Engineer: Which surface of the target does the binder cover?

Analyst: It covers several strands, their adjoining loops and part of a helix on a peptide ABC transporter substrate-binding protein, possibly just one domain of it.

Engineer: The target sequence is: MINYMVEIIYSEKISEVENMLKIENIQYEFTSRDGFIFFGFYDMTDAYRFETLCSDEKIRFKRI

The starting antibody Fv is: VH: QVQLVQSGAEVKKPGSSVKVSCKASGGTFSIYTFHWVRQAPGQGLEYLGYILTVDGITNYNEKFKGRVTITADKSTSTAYMELSSLRSEDTAVYYCARVDLLTPDFGKDYWGQGTMVTVSS VL: DVVMTQSPLSLPVTLGQPASISCRSSQSLQLLKKFTDLYWFQQRPGQSPRRLIYKGSDRVSGVPDRFSGSGSGTDFTLKISRVEAEDVGVYYCMQDMTIPRTFGQGTKLEIK

Co-folded model of the target and the binder:
Amino acid sequence: MINYMVEIIYSEKISEVENMLKIENIQYEFTSRDGFIFFGFYDMTDAYRFETLCSDEKIRFKRI
Amino acid sequence: QVQLVQSGAEVKKPGSSVKVSCKASGGTFSIYTFHWVRQAPGQGLEYLGYILTVDGITNYNEKFKGRVTITADKSTSTAYMELSSLRSEDTAVYYCARVDLLTPDFGKDYWGQGTMVTVSS
Amino acid sequence: DVVMTQSPLSLPVTLGQPASISCRSSQSLQLLKKFTDLYWFQQRPGQSPRRLIYKGSDRVSGVPDRFSGSGSGTDFTLKISRVEAEDVGVYYCMQDMTIPRTFGQGTKLEIK
């Protein structure tokens, strides 16, 4: 699973990214802890799409 | 198991600065945050800010903007909190806490023993 | 800042009896229609705080099951089903949804 973390301050923009992931039928898991939101993807194509969506929304992310 | 050891108590004059250290030992995870919280005598907890040690991202309580600086040294697992332009109302016990973000032990935090900083003229 | 309001601020309890602590936030702590960013901490006399509950209701590993968290939105409760002597201390709620993190005023639990 390919994992990312995003600061909770981006939560509103993350809602927009989630909507796009659902529209594109991308499978993912996510959780929140300690001021961060964590996303997990099952394959690299979906993970790269998430990175692109985040960049388009100017969301800072870190692959972990 | 992670243990946090903070630097010793300090007595400071108004207008000066204090730098408190917090050294973690025992952890094996590479992604973690250090948080700083203070408690004035007989009072509740007040949040100062955090640092994400892997890339140095910080976030500060705006109440302390310009006076608080949080840094970390990944090689020694040590965080530092510096508070400048000290005032008598900054007299408090300063705590560090660490949260390991990749541990399967969700929710677990580790706290230092606290550092008493006394600001008096 | 999100204001966290606890009640009561002082809670004398007889050993073996239940205790209940209320926490109210000035705005909803529901994140992304899924998560509750509400924590409970315990600070025993002379000790550092420790986390008891995260996500509103999840116990941290090693916290006794007599501690339970509940609530949603803006109203939250920490319950201790049977108070023990070691439970003496101050309990804080905290929100982690917005910057800065903010704590409630604390509830001092003591044995009467």
């Amino acid at each position: 699973m390919i994992n990312y973390m995003v600061e909770i301050i981006y939560s509103e923009k993350i809602s927009e990214v989630e909507n796009m992931l659902k529209i594109e039928n991308i499978q993912y898991e996510f959780t929140s802890r300690d001021g961060f939101i964590f996303f997990g993807f099952y394959d690299m194509t979906d993970a790269y799409r998430f990175e692109t969506l985040c960049s388009d929304e100017k969301i800072r992310f870190k692959r972990i | 198991q992670v243990q946090l050891v903070q630097s010793g108590a300090e007595v400071k004059k108004p207008g000066s600065s204090v730098k408190v250290s917090c050294k973690a030992s025992g952890g094996t995870f590479s992604i973690y945050t250090f948080h700083w919280v203070r408690q004035a005598p007989g009072q509740g907890l007040e949040y100062l800010g955090y640092i994400l040690t892997v890339d140095g991202i910080t976030n500060y309580n705006e109440k302390f903007k310009g006076r608080v600086t949080i840094t970390a040294d990944k090689s020694t697992s040590t965080a530092y909190m510096e508070l400048s332009s000290l005032r008598s109302e900054d007299t408090a016990v300063y705590y560090c806490a660490r949260v390991d973000l990749l541990t399967p032990d969700f929710g677990k935090d580790y706290w230092g023993q606290g550092t008493m900083v006394t600001v008096s003229s | 800042d999100v204001v966290m309001t606890q009640s009561p601020l002082s809670l004398p309890v007889t050993l073996g009896q239940p205790a209940s602590i209320s926490c109210r936030s000035s705005q909803s702590l529901q994140l992304l229609k899924k998560f509750t960013d509400l924590y409970w901490f315990q600070q025993r006399p002379g000790q550092s705080p420790r986390r008891l509950i995260y996500k509103g209701s999840d116990r941290v590993s090693g916290v006794p099951d007599r501690f339970s968290g509940s609530g949603s939105g803006t109203d939250f409760t920490l319950k201790i089903s049977r108070v023990e002597a070691e439970d003496v201390g101050v309990y804080y709620c905290m929100q982690d949804m917005t910057i800065p993190r903010t704590f409630g005023q604390g509830t001092k639990l003591e044995i009467k």

Analyst: H: and L: mark heavy and light chain residues, and target residues have no prefix. Numbering is sequential along each chain. All structures and effects here come from computational prediction, not from measurement.

Engineer: What happens with H:Y50K in CDR-H2 and H:G107D in CDR-H3?

Analyst: The pair is predicted to be neutral, so the starting design stays. H:Y50 hydrogen-bonds to E7 and rests against F36, while lysine gives up both for a bond to the D34 backbone. H:D107 finds no steady partner. Polar contacts around D34 also rearrange, which may offset losing the ring.

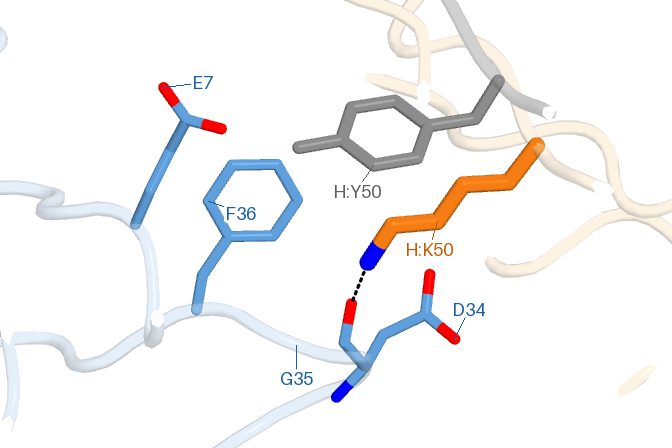
H:Y50K is shown with E7, D34, G35 and F36, with the old side chain gray, the new one orange and target residues blue. Each close-up shows one of several predicted models, with close polar atoms joined by dashes; the discussion ignores those that don't recur across predictions.

Engineer: And H:G107E with L:D96S in CDR-L3?

Analyst: This mutant is predicted to bind more tightly and becomes the best design so far. Unlike glycine, H:E107 lies along R33 and bonds to the D34 backbone, despite the nearby like charge. Serine gives up the bond from L:D96 to the G35 backbone but removes a negative charge beside D34, which gains a hydrogen bond from H:H35 and a salt bridge with L:R101. Either replacement could be responsible.

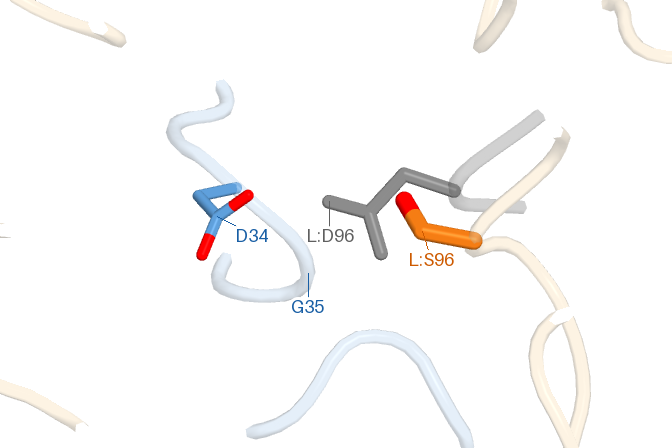
L:D96S is shown with D34 and G35.

Engineer: What about H:V54L in CDR-H2 with H:E107Y?

Analyst: They are expected to reduce affinity, and neither is kept. Leucine loses valine's contact with K62 and only grazes M5 and I64. Tyrosine still lies against R33 but lacks glutamate's bond to the D34 backbone, so each larger side chain gives something up.

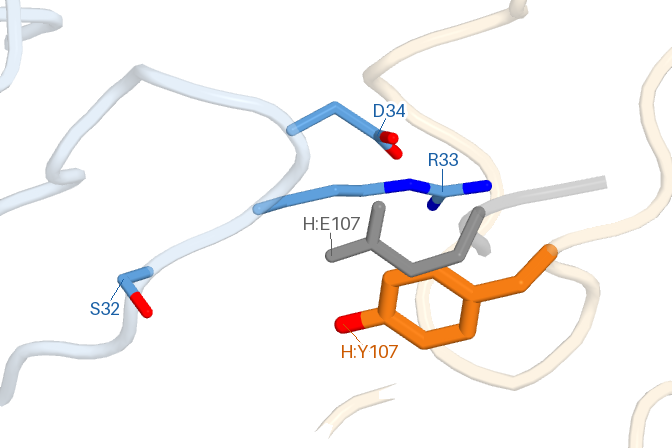
H:E107Y is shown with S32, R33 and D34.

Engineer: How do H:L101Y and H:E107S, both in CDR-H3, fare?

Analyst: The mutant is predicted to bind more weakly. Tyrosine keeps leucine's contacts with F36 and F38 and adds M5 and D34, but the position's backbone bond to R33 goes. Serine hardly reaches R33 and makes no bond to D34. Those losses may outweigh the ring's wider coverage.

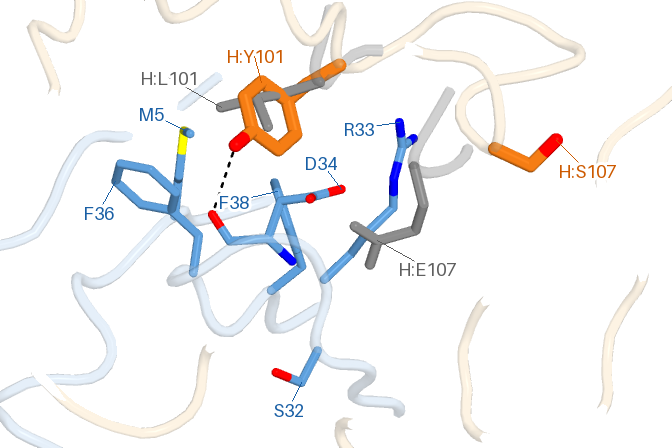
H:L101Y and H:E107S are shown with M5, R33, D34, F36 and F38.

Engineer: Suppose H:I57L in CDR-H2 accompanies L:F35D in CDR-L1?

Analyst: Predicted affinity is about the same, so neither carries forward. H:L57 retains contact with R60 and also reaches E7. L:D35 trades an aromatic ring spread over F30, T31 and S32 for a hydrogen bond to S32. A gain and a loss could be cancelling.

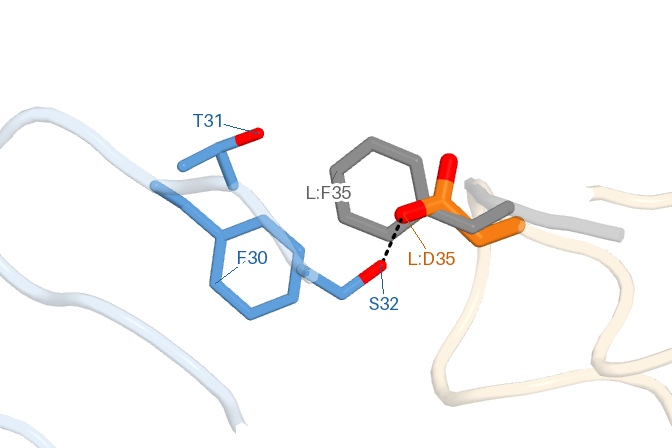
L:F35D is shown with F30, T31 and S32.

Engineer: What do H:F34I in CDR-H1 and H:V54I do?

Analyst: Together they are predicted to be deleterious. H:I54 only brushes K62, where valine sits against it. Neither side chain at H:34 steadily contacts the target, but neighbouring H:H35 loses its bond to D34, which suggests an indirect effect on loop shape.

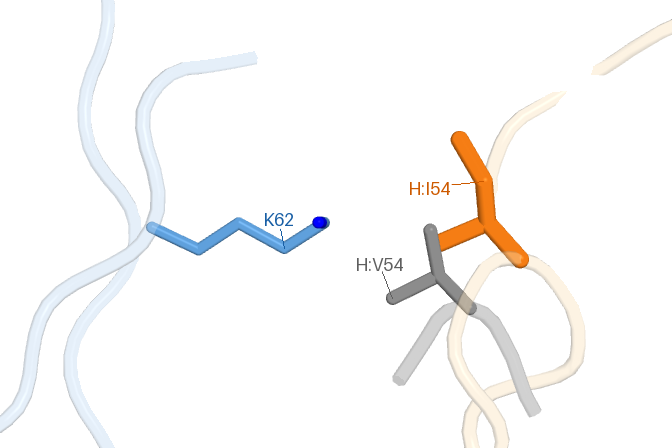
H:V54I is shown with K62.

Engineer: And L:D37E with L:Y39G, both in CDR-L1?

Analyst: They are expected to leave affinity about unchanged and are not adopted. The longer glutamate settles against I8 and bonds to S32. Glycine removes a tyrosine that only skims D34 and G35 in the best design so far. Elsewhere, L:I99 loses contact with I9.

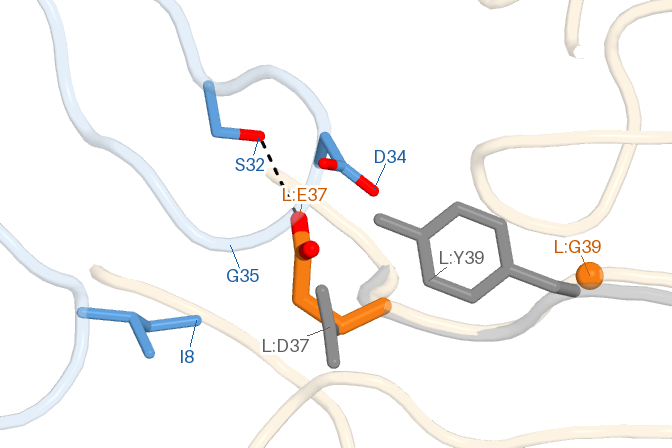
L:D37E and L:Y39G are shown with I8, S32, D34 and G35.

Engineer: How about L:D37L with L:R101F in CDR-L3?

Analyst: This pair is also predicted to be neutral and is set aside. L:L37 makes only glancing contact with I8 and S32. Phenylalanine covers D34 and G35 but cannot supply arginine's salt bridge or hydrogen bond to D34. New salt bridges, from H:D55 to K62 and H:D105 to R33, may compensate.

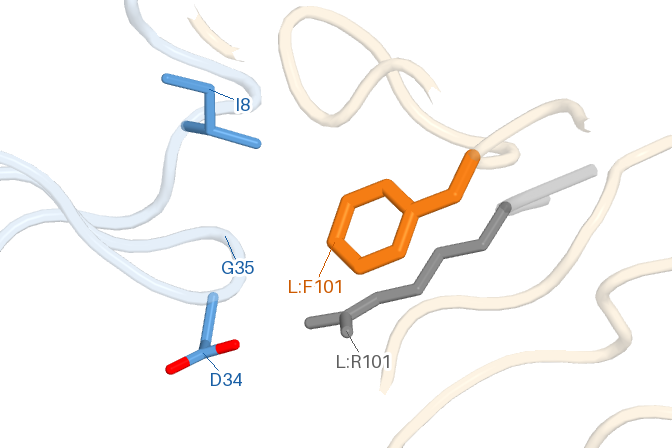
L:R101F is shown with I8, D34 and G35.

Engineer: What follows from H:I57K with L:M97D in CDR-L3?

Analyst: Weaker binding is predicted. Lysine exchanges isoleucine's contact with R60 for a salt bridge to E7, while both side chains at L:97 merely graze I8. The contacts don't clearly explain the decline, though placing a charge near hydrophobic I8 may be costly.

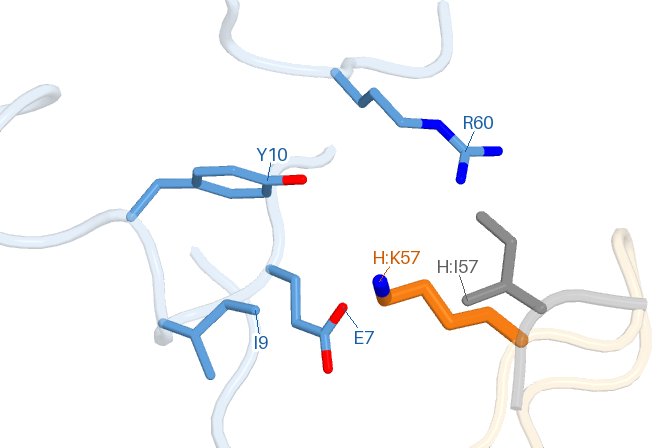
H:I57K is shown with E7, I9, Y10 and R60.

Engineer: What if H:I57L is paired with L:D37L?

Analyst: That is expected to enhance affinity greatly, making this mutant the best design so far. H:L57 shifts contact from R60 to E7, and nearby H:D55 gains a salt bridge with K62. L:L37 now nestles against I8, plausibly a better match than aspartate. Each replacement also appears in a neutral pair, so either their partners there mask a benefit or the two work together.

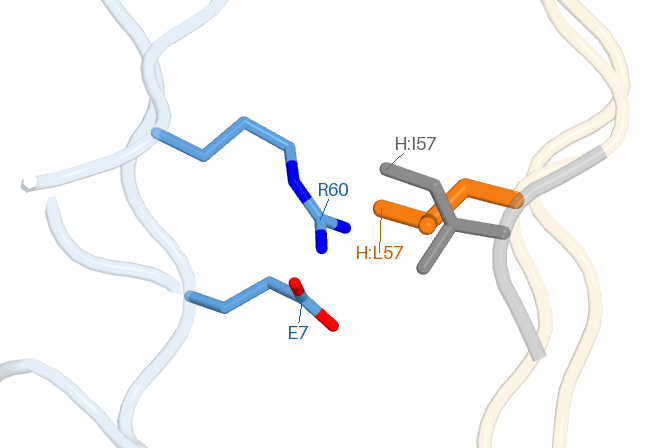
H:I57L is shown with E7 and R60.

Engineer: From there, what about H:E107L with L:L31P in CDR-L1?

Analyst: The mutant is predicted to bind far more weakly. Its placement on the target is uncertain, so new contacts can't be read. Leucine's side chain cannot reproduce the hydrogen bond from H:E107 to D34, and proline may distort the loop where L:L31 meets I8 and I37.

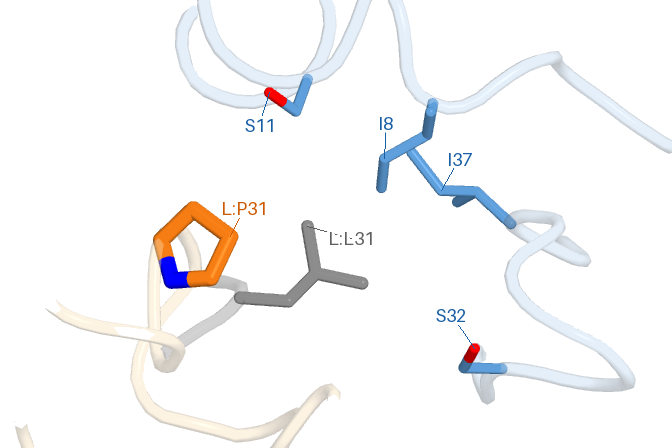
L:L31P is laid onto the earlier design's pose, with I8, S11, S32 and I37.

Engineer: And H:D55P in CDR-H2 with H:E107Q?

Analyst: These are predicted to be strongly deleterious, again without a reliable binding geometry. Proline removes the charge that pairs with K62 and restricts the backbone. Glutamine could in principle keep glutamate's bond to D34, but its own effect can't be separated out.

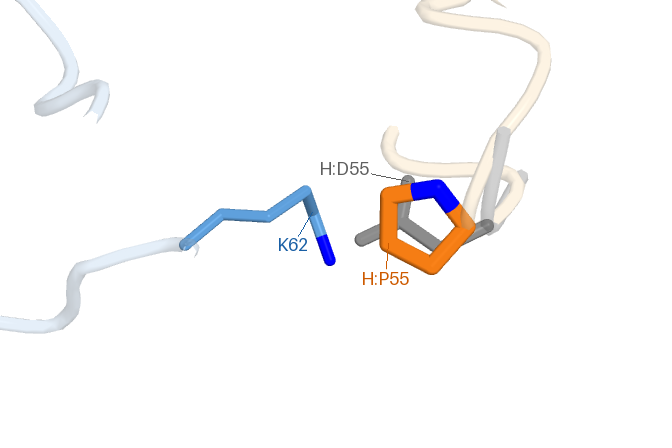
H:D55P is laid onto the earlier design's pose, with K62.

Engineer: How do H:L101F and H:L102V in CDR-H3 compare?

Analyst: They are expected to reduce affinity sharply. Phenylalanine keeps leucine's contacts with R33, D34, F36 and F38 and adds M5, while valine loses only a faint touch on I64. That hardly explains so large a drop, although H:D55 also loses its salt bridge to K62.

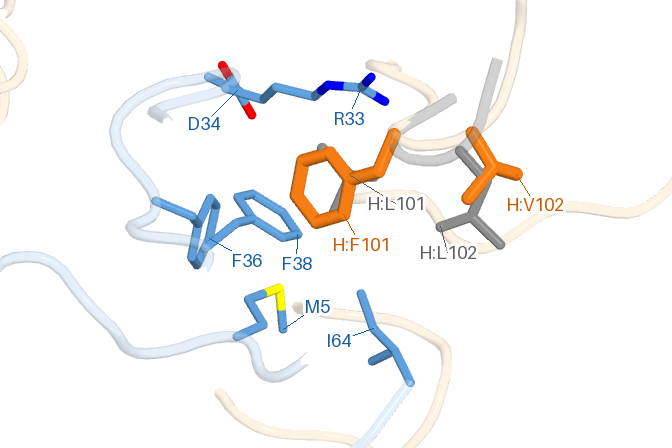
H:L101F and H:L102V are shown with M5, R33, D34, F36, F38 and I64.

Engineer: What comes of H:L52I in CDR-H2 with L:L31S?

Analyst: Much weaker binding is predicted. Isoleucine contacts M5 and F36 just as leucine does. Serine bonds to S11 but abandons I8 and I37, and L:I99 loses I8 too. Uncovering that hydrophobic patch is a plausible cause, though the branching of H:I52 may also matter.

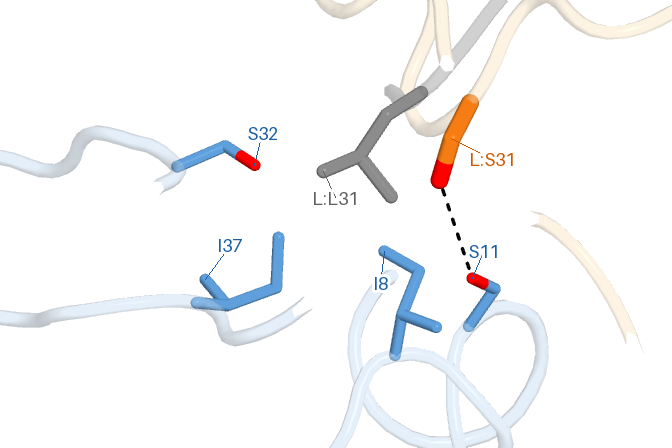
L:L31S is shown with I8, S11, S32 and I37.

Engineer: And H:L57Q with L:I99L in CDR-L3?

Analyst: The combination is predicted to be beneficial and becomes the best design so far. Glutamine keeps the E7 contact, adds K62 and hydrogen-bonds to R60, so a neutral polar side chain may suit this patch of mixed charges. L:L99 covers I8 and I9 as isoleucine does. The visible change is at H:57, but neither replacement is isolated.

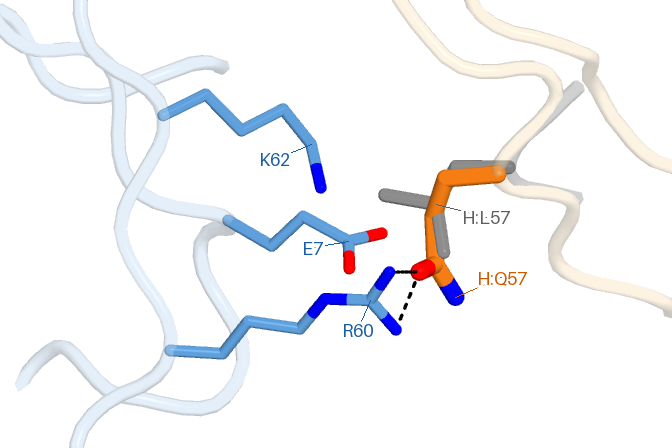
H:L57Q is shown with E7, R60 and K62.

Engineer: What about H:T33N in CDR-H1 with L:L37R?

Analyst: This mutant is predicted to bind much more weakly, and its docking is unreliable. H:T33 bonds to D34 and leans on F36, a dual role asparagine may not fill. Arginine brings a bulky positive charge to where leucine meets nonpolar I8.

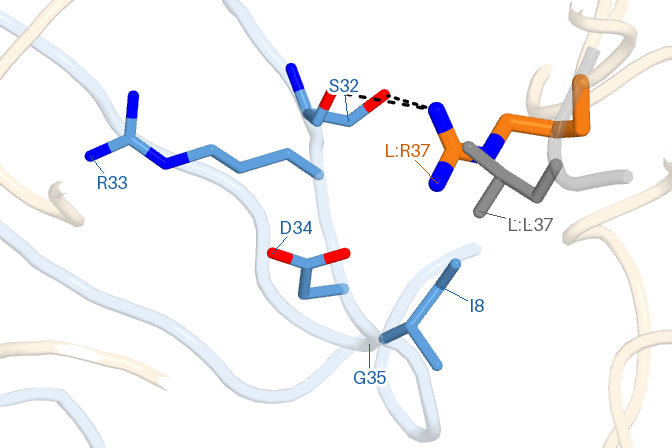
L:L37R is shown with I8, S32, R33, D34 and G35.

Engineer: How does H:D105E in CDR-H3 do alongside L:L99K?

Analyst: The pair is expected to reduce affinity. Neither acid at H:105 has a steady target partner. Lysine holds on to I9 but loses leucine's contact with I8, and H:L101 loses F38. New bonds from H:Q57 to E7 and K62 apparently don't make up for the lost hydrophobic contact.

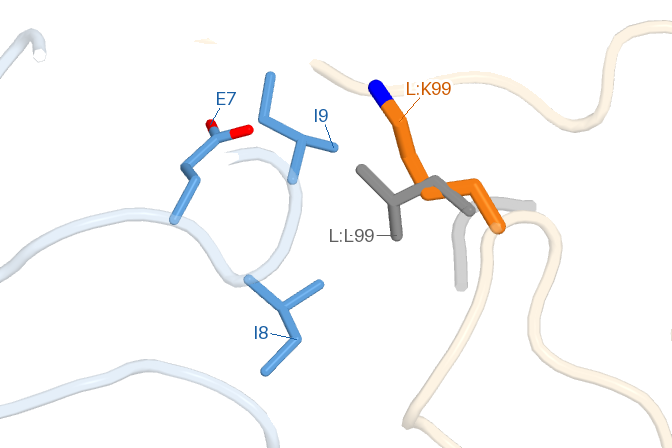
L:L99K is shown with E7, I8 and I9.

Engineer: And H:L101K with L:F35D?

Analyst: They are predicted to be deleterious. Lysine still lies across M5, F36 and F38 and forms a salt bridge with D34, but H:T33 loses its bond to D34. Aspartate swaps the ring's contacts with F30 and T31 for hydrogen bonds to S32. Partly burying these charges may cost more than their bonds return.

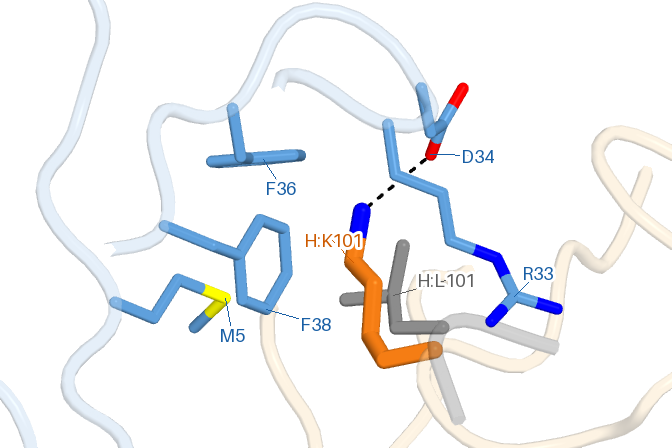
H:L101K is shown with M5, R33, D34, F36 and F38.

Engineer: Which design is best overall?

Analyst: It carries H:I57Q, H:G107E, L:D37L, L:D96S and L:I99L. It is predicted to bind far more tightly than the start, with a confidently modelled interface.

Its sequence is: VH: QVQLVQSGAEVKKPGSSVKVSCKASGGTFSIYTFHWVRQAPGQGLEYLGYILTVDGQTNYNEKFKGRVTITADKSTSTAYMELSSLRSEDTAVYYCARVDLLTPDFEKDYWGQGTMVTVSS VL: DVVMTQSPLSLPVTLGQPASISCRSSQSLQLLKKFTLLYWFQQRPGQSPRRLIYKGSDRVSGVPDRFSGSGSGTDFTLKISRVEAEDVGVYYCMQSMTLPRTFGQGTKLEIK

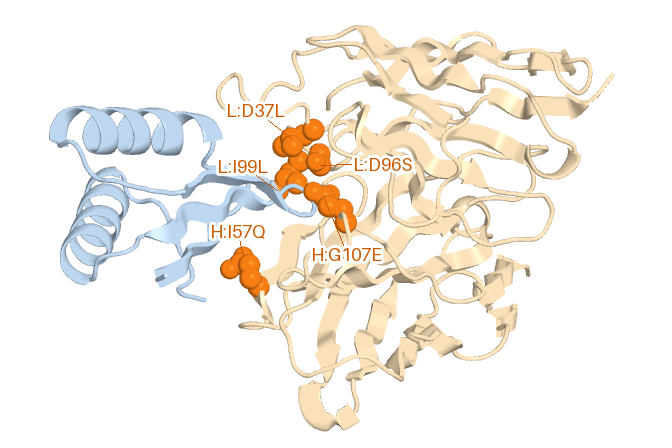
The final complex has the target pale blue, the binder pale orange and side chains that differ from the start as orange spheres.

Engineer: So what does this target want from a binder?

Analyst: The predictions favor polar partners around D34: hydrogen bonds from H:T33 and H:H35, salt bridges from L:R51 and L:R101, and H:E107 reaching its backbone, with small, uncharged L:S96 nearby. They favor leucines at L:31, L:37 and L:99 around I8, and at H:52 and H:101 over M5 and F36. The rings of H:Y50 and L:F35 cover F36 and F30, though each is replaced in a neutral pair. Near R60 and K62, they favor acidic H:D55 and polar H:Q57.

They disfavor mutants with proline at L:31 or H:55, aromatics or lysine at H:101, larger side chains at H:54, serine at L:31, or positive charges facing I8. Because the replacements come in pairs, each preference at a single position remains an inference.